Fitting an antibody to a charged helical surface and a polar loop

Charged side chains are awkward to bury, because each needs a partner to replace the water it loses. This site, on an ANTAR domain-containing protein from an unclassified Mesorhizobium, mixed such charges with greasy helical patches and a largely polar loop. Structures and binding outcomes alike were computed, with nothing measured at the bench.

Target sequence: MDIQAPVRPTQQTAKELVREVLLGSQPGNTISVKATIAAVRERGHDLRETDCQLVEMIVRAASAWGLFIAFDVREA

Starting antibody Fv: VH: QVQLQQPGAELVRPGASVKLSCKASGYTFTDYDINWFKQRPDQGLEWIGRIDPDDGETHYNQKFKDKAILTVDRSSSTAYMQLSSLTSEDSAVYYCTRYGVDFRHRQEVIYWGQGTSVTVSS VL: DVVMTQTPLSLPVSLGDQASISCRSSQTLVDSNGNTYLHWYLQKPGQSPKLLIYKVSNRASGVPDRFSGSGSGTDFTLKISRVEAEDLGVYFCSQRYGVPRTFGGGTKLEIK

Modelled complex:
Amino acid sequence: MDIQAPVRPTQQTAKELVREVLLGSQPGNTISVKATIAAVRERGHDLRETDCQLVEMIVRAASAWGLFIAFDVREA
Amino acid sequence: QVQLQQPGAELVRPGASVKLSCKASGYTFTDYDINWFKQRPDQGLEWIGRIDPDDGETHYNQKFKDKAILTVDRSSSTAYMQLSSLTSEDSAVYYCTRYGVDFRHRQEVIYWGQGTSVTVSS
Amino acid sequence: DVVMTQTPLSLPVSLGDQASISCRSSQTLVDSNGNTYLHWYLQKPGQSPKLLIYKVSNRASGVPDRFSGSGSGTDFTLKISRVEAEDLGVYFCSQRYGVPRTFGGGTKLEIK
Repeated sequence: MDIQAPVRPTQQTAKELVREVLLGSQPGNTISVKATIAAVRERGHDLRETDCQLVEMIVRAASAWGLFIAFDVREA
Repeated sequence: QVQLQQPGAELVRPGASVKLSCKASGYTFTDYDINWFKQRPDQGLEWIGRIDPDDGETHYNQKFKDKAILTVDRSSSTAYMQLSSLTSEDSAVYYCTRYGVDFRHRQEVIYWGQGTSVTVSS
Repeated sequence: DVVMTQTPLSLPVSLGDQASISCRSSQTLVDSNGNTYLHWYLQKPGQSPKLLIYKVSNRASGVPDRFSGSGSGTDFTLKISRVEAEDLGVYFCSQRYGVPRTFGGGTKLEIK
């Protein structure tokens, strides 16, 4: 049984995935950092970025796009 | 107002190197990757690679891994591509691009530089 | 590499005609979420390429509704319902599913 592996999925970067997730929001909306990270990791197989790195990307994109940000981090 | 400025032409000798510039304006340089493409009349368009201006991370088409080096200078909002060991096969127009989902347009957008025509001639 | 095959290589038309350009990929361009990473570009004489259609059928900003894209799996089509002089140039299909990104060889749309 010969199975040929498929070509690798698209080369979307973490920055591109963050932007895609945030695209569903409208200016003036408040986005959840926790939910955004979860959505990005669901779409991005094998992301190597830490949550801290993703938060930075989310903050920068949301600020540039006029979104408000809920920093809903979980206490340890 | 997004603009990617490239010099129009470069004339270089075989075996030499050339460093092509791509000056970005009209947006926050570190927010989007810069992608580079090669275009020859008989070969169409080829993707060379991309660079993240925020941390300098690169991804290359394996075909160009030993030919091209992508760098950025964040202080001048300029991306560079160095081509080495030039041959006639490297004579082409080289484009820099900004690619990604753009909130203003709410869709995937690509902005192209004007292209730099590289001519490798003895 | 994913090979992108365009037909025809040259497409002479009269103004007002419908034009149809075909693109075939050597493998599927659909990810696990159902997105199909097939794009169309137009390069007018003396200009850089411009995105026309992304993800098979979505028109880029500023692209007239006479341009439409369709297809699935490995077979894709760009249609221009009424060709205008500004539509002349070379059309490329492109995939961004596999690494490296690859392009079709181009279709030159020209007035006969």

Numbering runs sequentially along each chain. Each mutant was built on, and compared with, the best design so far, called the incumbent.

The first mutant combined heavy-chain V101I in CDR-H3 with light-chain N33Y in CDR-L1. The valine had rested against target R19, L23 and W65, while the asparagine had no steady partner. The pair was predicted to boost binding and became the incumbent. The isoleucine lay against target R19, E20 and L23, and the tyrosine reached R43. Either larger side chain may have helped by covering more surface.

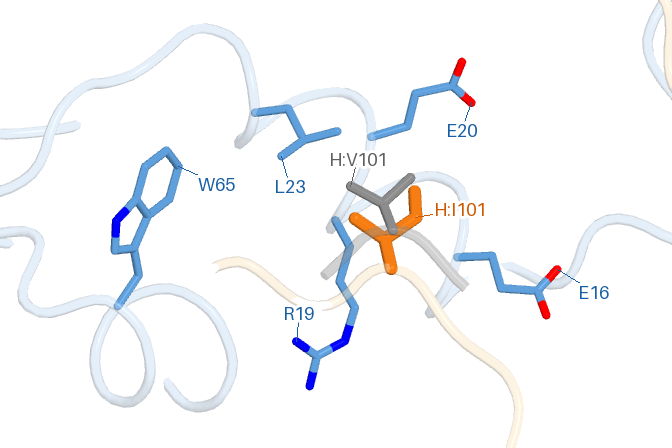
Heavy-chain V101I near target R19, E20, L23 and W65, with the old side chain gray, the new one orange and target residues blue. Dashes in these pictures mark polar contacts in a single prediction; the discussion ignores those that don't recur across predictions.

Heavy-chain R106Y in CDR-H3 came with light-chain Y97S+G98H in CDR-L3. The arginine had hydrogen-bonded to the backbone of target L23, the tyrosine had gripped R8 through Q11, and the glycine had grazed that loop. The modelled interaction got much weaker, with no reliable placement of the antibody. Losing the ring against target P9 was one possible cause.

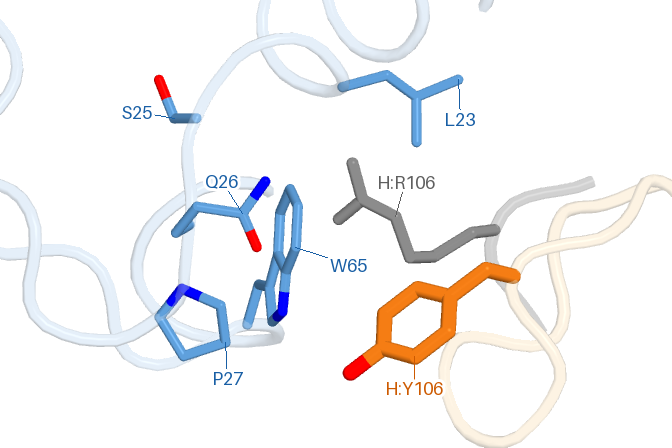
Overlay of heavy-chain R106Y near target L23, S25 and W65.

Light-chain S32V+N35Y+Y37A altered CDR-L1, where the serine had hydrogen-bonded to the backbone of target V7, the asparagine had brushed E20 and the tyrosine had leaned on P9. Predicted binding fell sharply, leaving the arrangement uncertain. The missing hydroxyl at light-chain 32 or ring at 37 may have mattered.

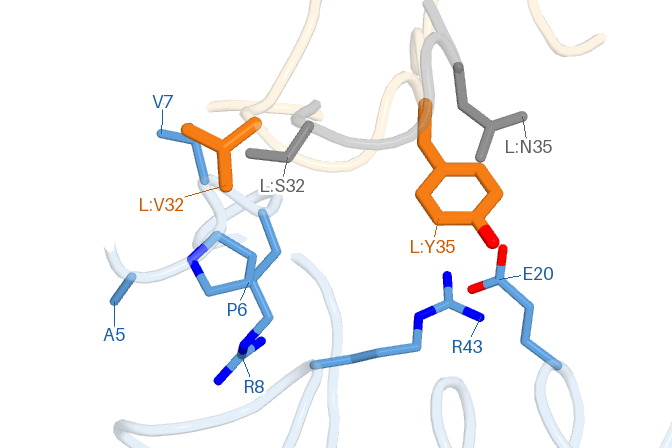
Overlay of light-chain S32V+N35Y near target P6, V7 and E20.

Heavy-chain T30W+D31W+D52Y put aromatics into CDR-H1 and CDR-H2, replacing residues that had made hydrogen bonds and salt bridges to target K15 and R60. This was predicted to diminish binding greatly, and no convincing complex emerged. Neutral rings probably compensated those positive charges poorly.

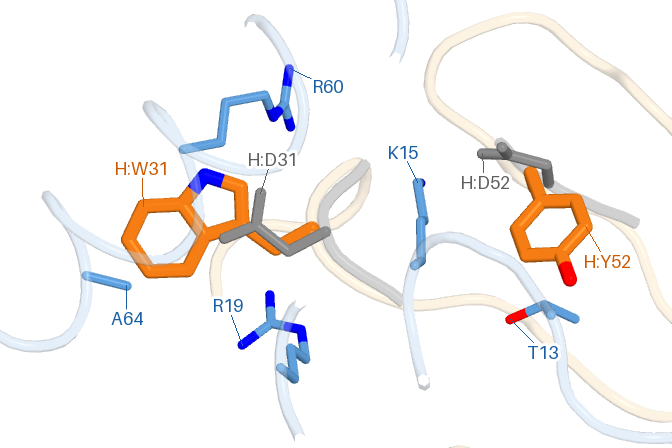
Overlay of heavy-chain D31W+D52Y near target K15 and R60.

Light-chain G98T was tried alone, at the CDR-L3 glycine that skimmed target T10 and Q11. Predicted binding hardly changed, and the incumbent stayed. The threonine made only glancing contact too, apparently adding little.

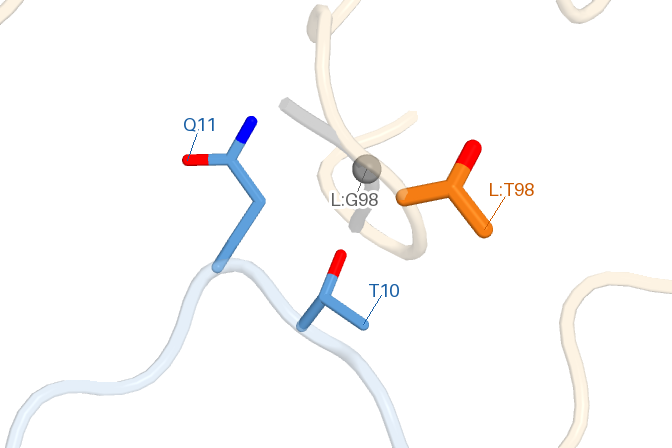
Light-chain G98T beside target T10 and Q11.

Light-chain D31S+G98T+R101Y paired that substitution with others in CDR-L1 and CDR-L3. All the old residues had only grazed the target loop between V7 and Q11. The modelled interaction got much stronger, making this the incumbent. The threonine now packed against target R8 and hydrogen-bonded to Q11 and the P9 backbone, while the serine and tyrosine stayed peripheral. Since G98T alone had done little, removing the neighbouring charges may have let the loop settle differently.

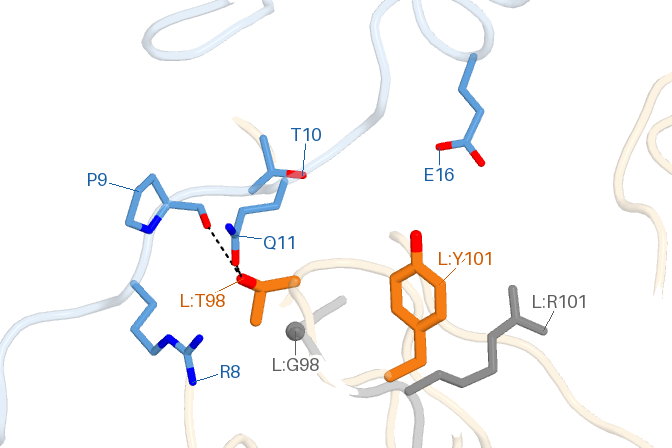
Light-chain G98T+R101Y near target R8, P9, Q11 and E16.

Heavy-chain D52E lengthened the CDR-H2 acid paired with target K15. Computed binding held level, so the substitution was not kept. The glutamate retained that salt bridge and added one to target R48, but also approached E49, so attraction and repulsion may have cancelled.

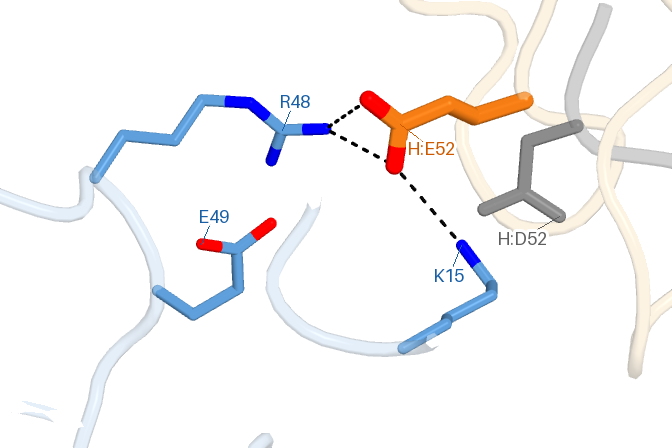
Heavy-chain D52E among target K15, R48 and E49.

Heavy-chain H59F+F103S was joined by light-chain Y97R. The CDR-H2 histidine had no regular contact, the CDR-H3 phenylalanine had lain against target W65, and the tyrosine had held R8 through Q12. The model predicted far weaker binding, with the antibody displaced. The new phenylalanine met target H45, the serine stayed by W65, and the arginine paired with E42, which seemingly could not replace the hold on the loop.

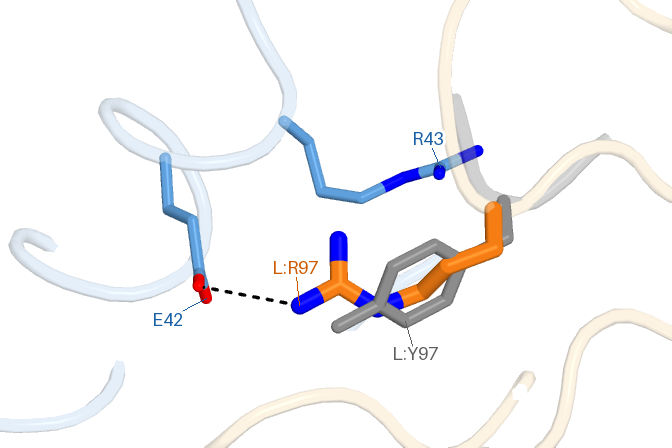
Overlay of light-chain Y97R near target E42 and R43.

Light-chain N35D changed a CDR-L1 amide that by now hydrogen-bonded to target E20. The modelled interaction was about as strong as before, and the incumbent remained. The aspartate sat near the like-charged E20 at no evident cost, which the contacts did not explain.

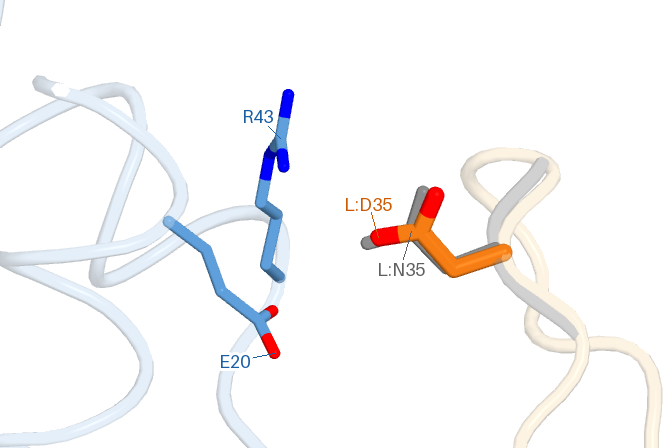
Light-chain N35D near target E20 and R43.

Heavy-chain F103Y, at the contact with target W65, accompanied light-chain Y33N+T98G, which reverted residues touching target T10 and R43, and R8, P9 and Q11, respectively. A large loss of binding was predicted, and the antibody shifted. The new tyrosine touched target A64 and W65 and the asparagine bonded to E20, but the glycine barely reached Q11. A looser hold on the loop plausibly contributed.

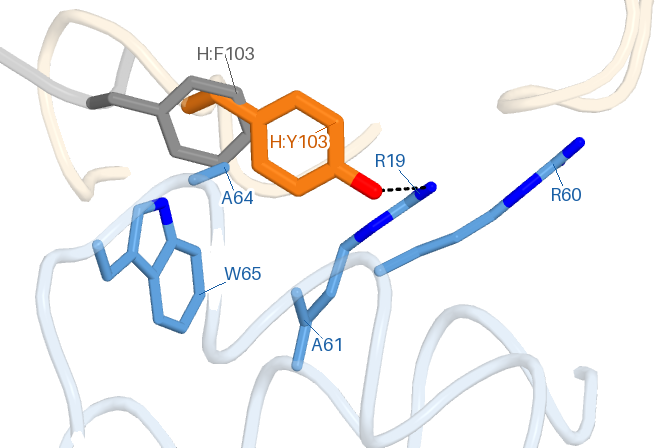
Overlay of heavy-chain F103Y near target A64 and W65.

Light-chain Y33R+Y97W+Y101F replaced tyrosines that had, in order, packed against target T10 and R43, hydrogen-bonded along the loop, and brushed Q11 and E16. Modelled binding weakened greatly. The arginine faced the like-charged target R43, the tryptophan covered V7 through P9 without the old hydrogen bonds, and the phenylalanine remained marginal. Repulsion and lost bonds were both plausible causes.

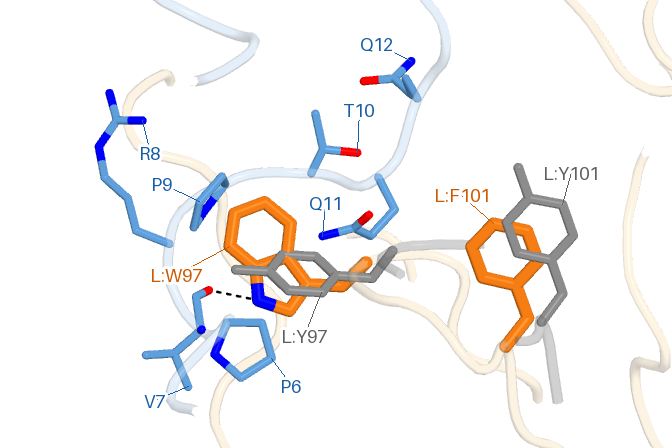
Light-chain Y97W+Y101F along target V7 through Q12.

Heavy-chain R50Q came with light-chain Y37V+K55L. The CDR-H2 arginine had rested on target T13, while the CDR-L1 tyrosine and CDR-L2 lysine had given E20 a hydrogen bond and a salt bridge. Binding was predicted to drop steeply, and the model found no dependable fit. Hydrocarbon side chains likely left that carboxylate short of partners.

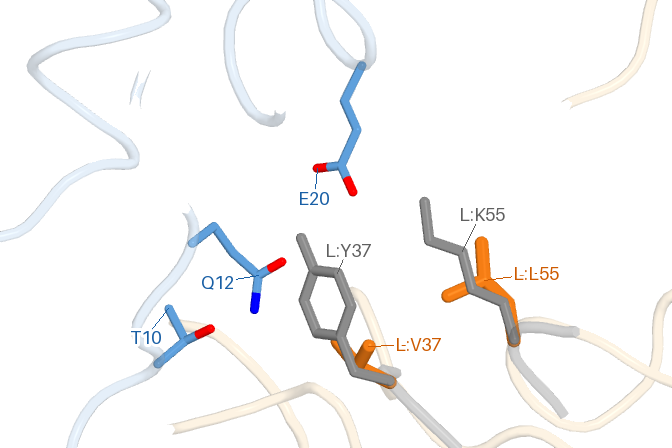
Overlay of light-chain Y37V+K55L near target Q12 and E20.

Heavy-chain R104G removed a CDR-H3 side chain with no lasting target contact. The modelled interaction got stronger, and this mutant became the incumbent. The glycine had no steady partner either, but heavy-chain F103 gained packing against target R19 and R60, and the backbone of heavy-chain I101 bonded to E16, although some polar contacts elsewhere disappeared. Added flexibility, or less positive charge near the target's arginines, may have helped CDR-H3 seat itself.

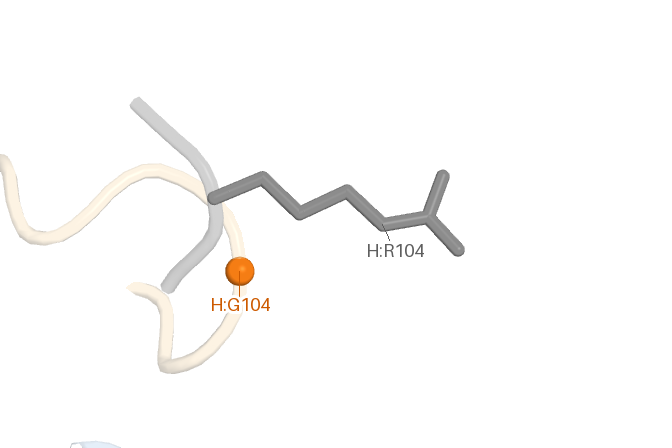
Overlay of heavy-chain R104G, with no target residue close enough to draw.

Heavy-chain D102N neutralized a nearby CDR-H3 acid that had scarcely touched target W65. It was predicted to diminish binding severely, with no trustworthy binding mode. Direct contacts did not explain this; the aspartate may have supported the loop's shape or charge balance.

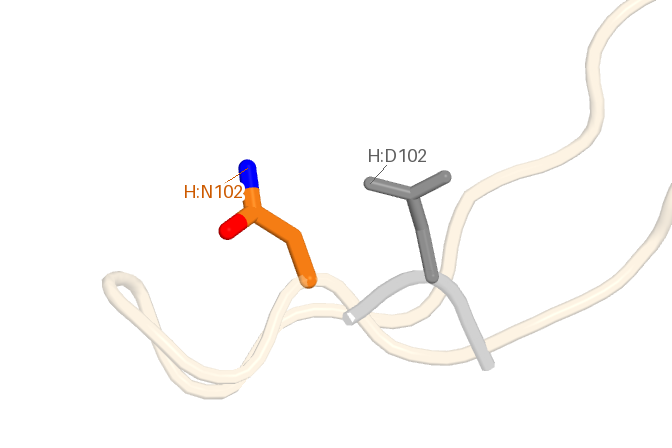
Heavy-chain D102N, with no target residue close enough to draw.

Heavy-chain R106N+E108Q in CDR-H3 was combined with light-chain N35F. The arginine had lain across target L23 and W65, the glutamate had sat near acidic E16 and E20, and the asparagine had bonded to E20. Predicted binding was much poorer, in a different orientation. The new asparagine met target P27, the glutamine met L23, and the ring grazed V21 and A39. Any relief of repulsion was apparently outweighed.

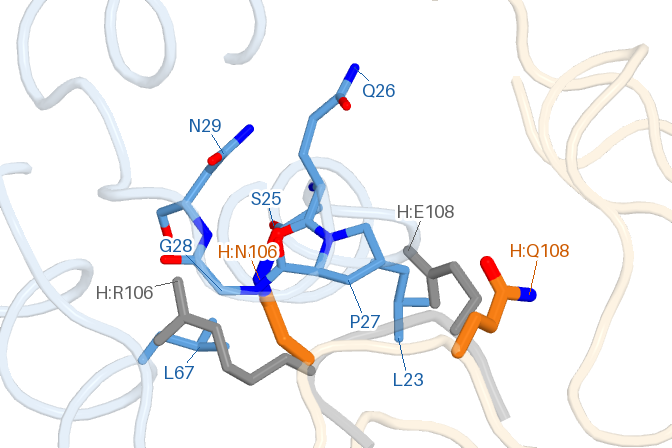
Overlay of heavy-chain R106N+E108Q near target L23 and P27.

Heavy-chain D31W+D54W came with light-chain R96H. The CDR-H1 and CDR-H2 acids had paired with target R60 and K15, respectively, and the CDR-L3 arginine's backbone had bonded to Q12. The modelled interaction became far weaker, and the antibody docked differently. The tryptophans lay against target A64 and R60, while the histidine had no steady contact. Packing seemed a poor exchange for salt bridges.

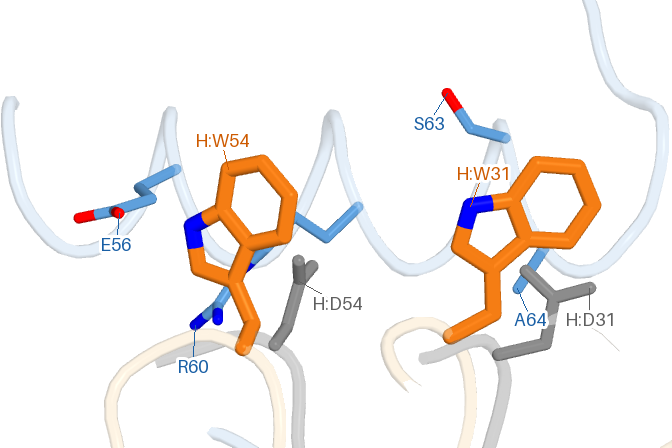
Overlay of heavy-chain D31W+D54W near target R60 and A64.

Heavy-chain Y32W in CDR-H1 and light-chain Y33W+K55R enlarged residues that had engaged target R19, T10 and R43, and E20, respectively. These were predicted to diminish binding markedly. The tryptophans kept target R19 and R43, but the T10 contact and E20 salt bridge vanished, and CDR-H3 lost some packing. The extra bulk may have disturbed a close fit.

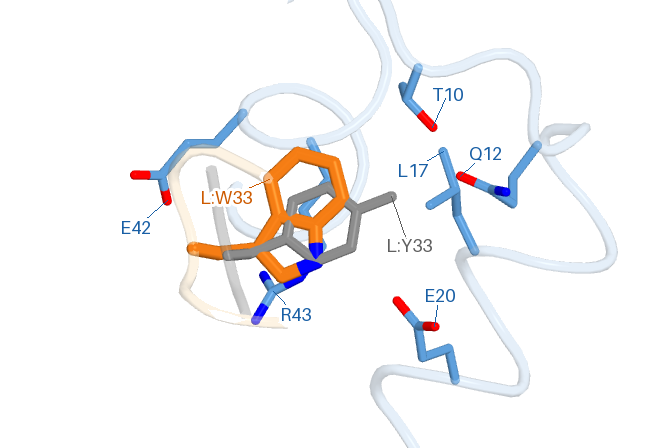
Light-chain Y33W near target T10, E20 and R43.

Heavy-chain D52W was tried with light-chain T28M+Y37K. The aspartate had paired with target K15, the CDR-L1 threonine had brushed V7, and the tyrosine had packed against Q12 and bonded to E20. Computed binding declined steeply, without a credible docked structure. Losing either the salt bridge or the ring could have been responsible.

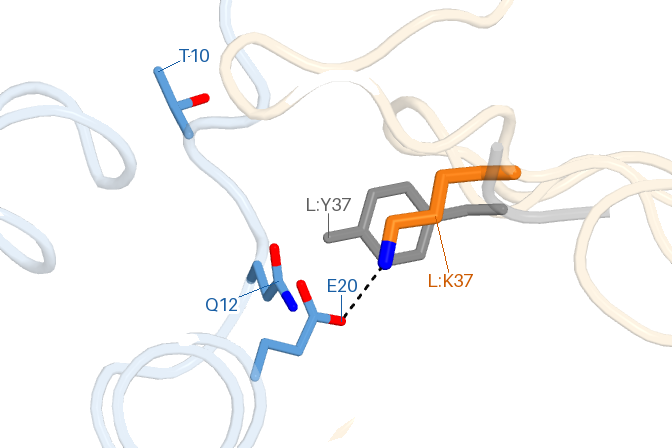
Overlay of light-chain Y37K near target Q12 and E20.

The best design overall carried heavy-chain V101I+R104G and light-chain D31S+N33Y+G98T+R101Y. It was predicted to bind far better than the starting antibody, with a confidently modelled interface.

Final sequence: VH: QVQLQQPGAELVRPGASVKLSCKASGYTFTDYDINWFKQRPDQGLEWIGRIDPDDGETHYNQKFKDKAILTVDRSSSTAYMQLSSLTSEDSAVYYCTRYGIDFGHRQEVIYWGQGTSVTVSS VL: DVVMTQTPLSLPVSLGDQASISCRSSQTLVSSYGNTYLHWYLQKPGQSPKLLIYKVSNRASGVPDRFSGSGSGTDFTLKISRVEAEDLGVYFCSQRYTVPYTFGGGTKLEIK

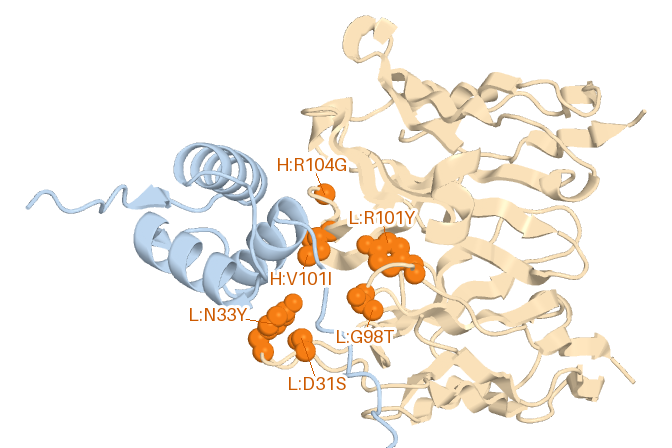
The final complex, with the target pale blue, the binder pale orange and side chains that differ from the start as orange spheres.

The predictions favored acids at heavy-chain 31, 52 and 54 facing target R60 and K15, with either aspartate or glutamate at 52. They favored hydrophobic heavy-chain I101 and F103 across target R19, L23 and W65, supported by aspartate at 102 and glycine at 104. On the light chain, Y37 and K55 partnered target E20, Y33 covered T10 and R43, and Y97 and T98 held the loop from R8 to Q12, with the threonine paying off only alongside light-chain D31S+R101Y.

The predictions argued against trading the heavy-chain acids for aromatics, stripping target E20 of its partners, or replacing light-chain Y97, though those lessons came from combined substitutions. The clearest single warning was against neutralizing heavy-chain D102, which mattered in the model despite hardly meeting the target.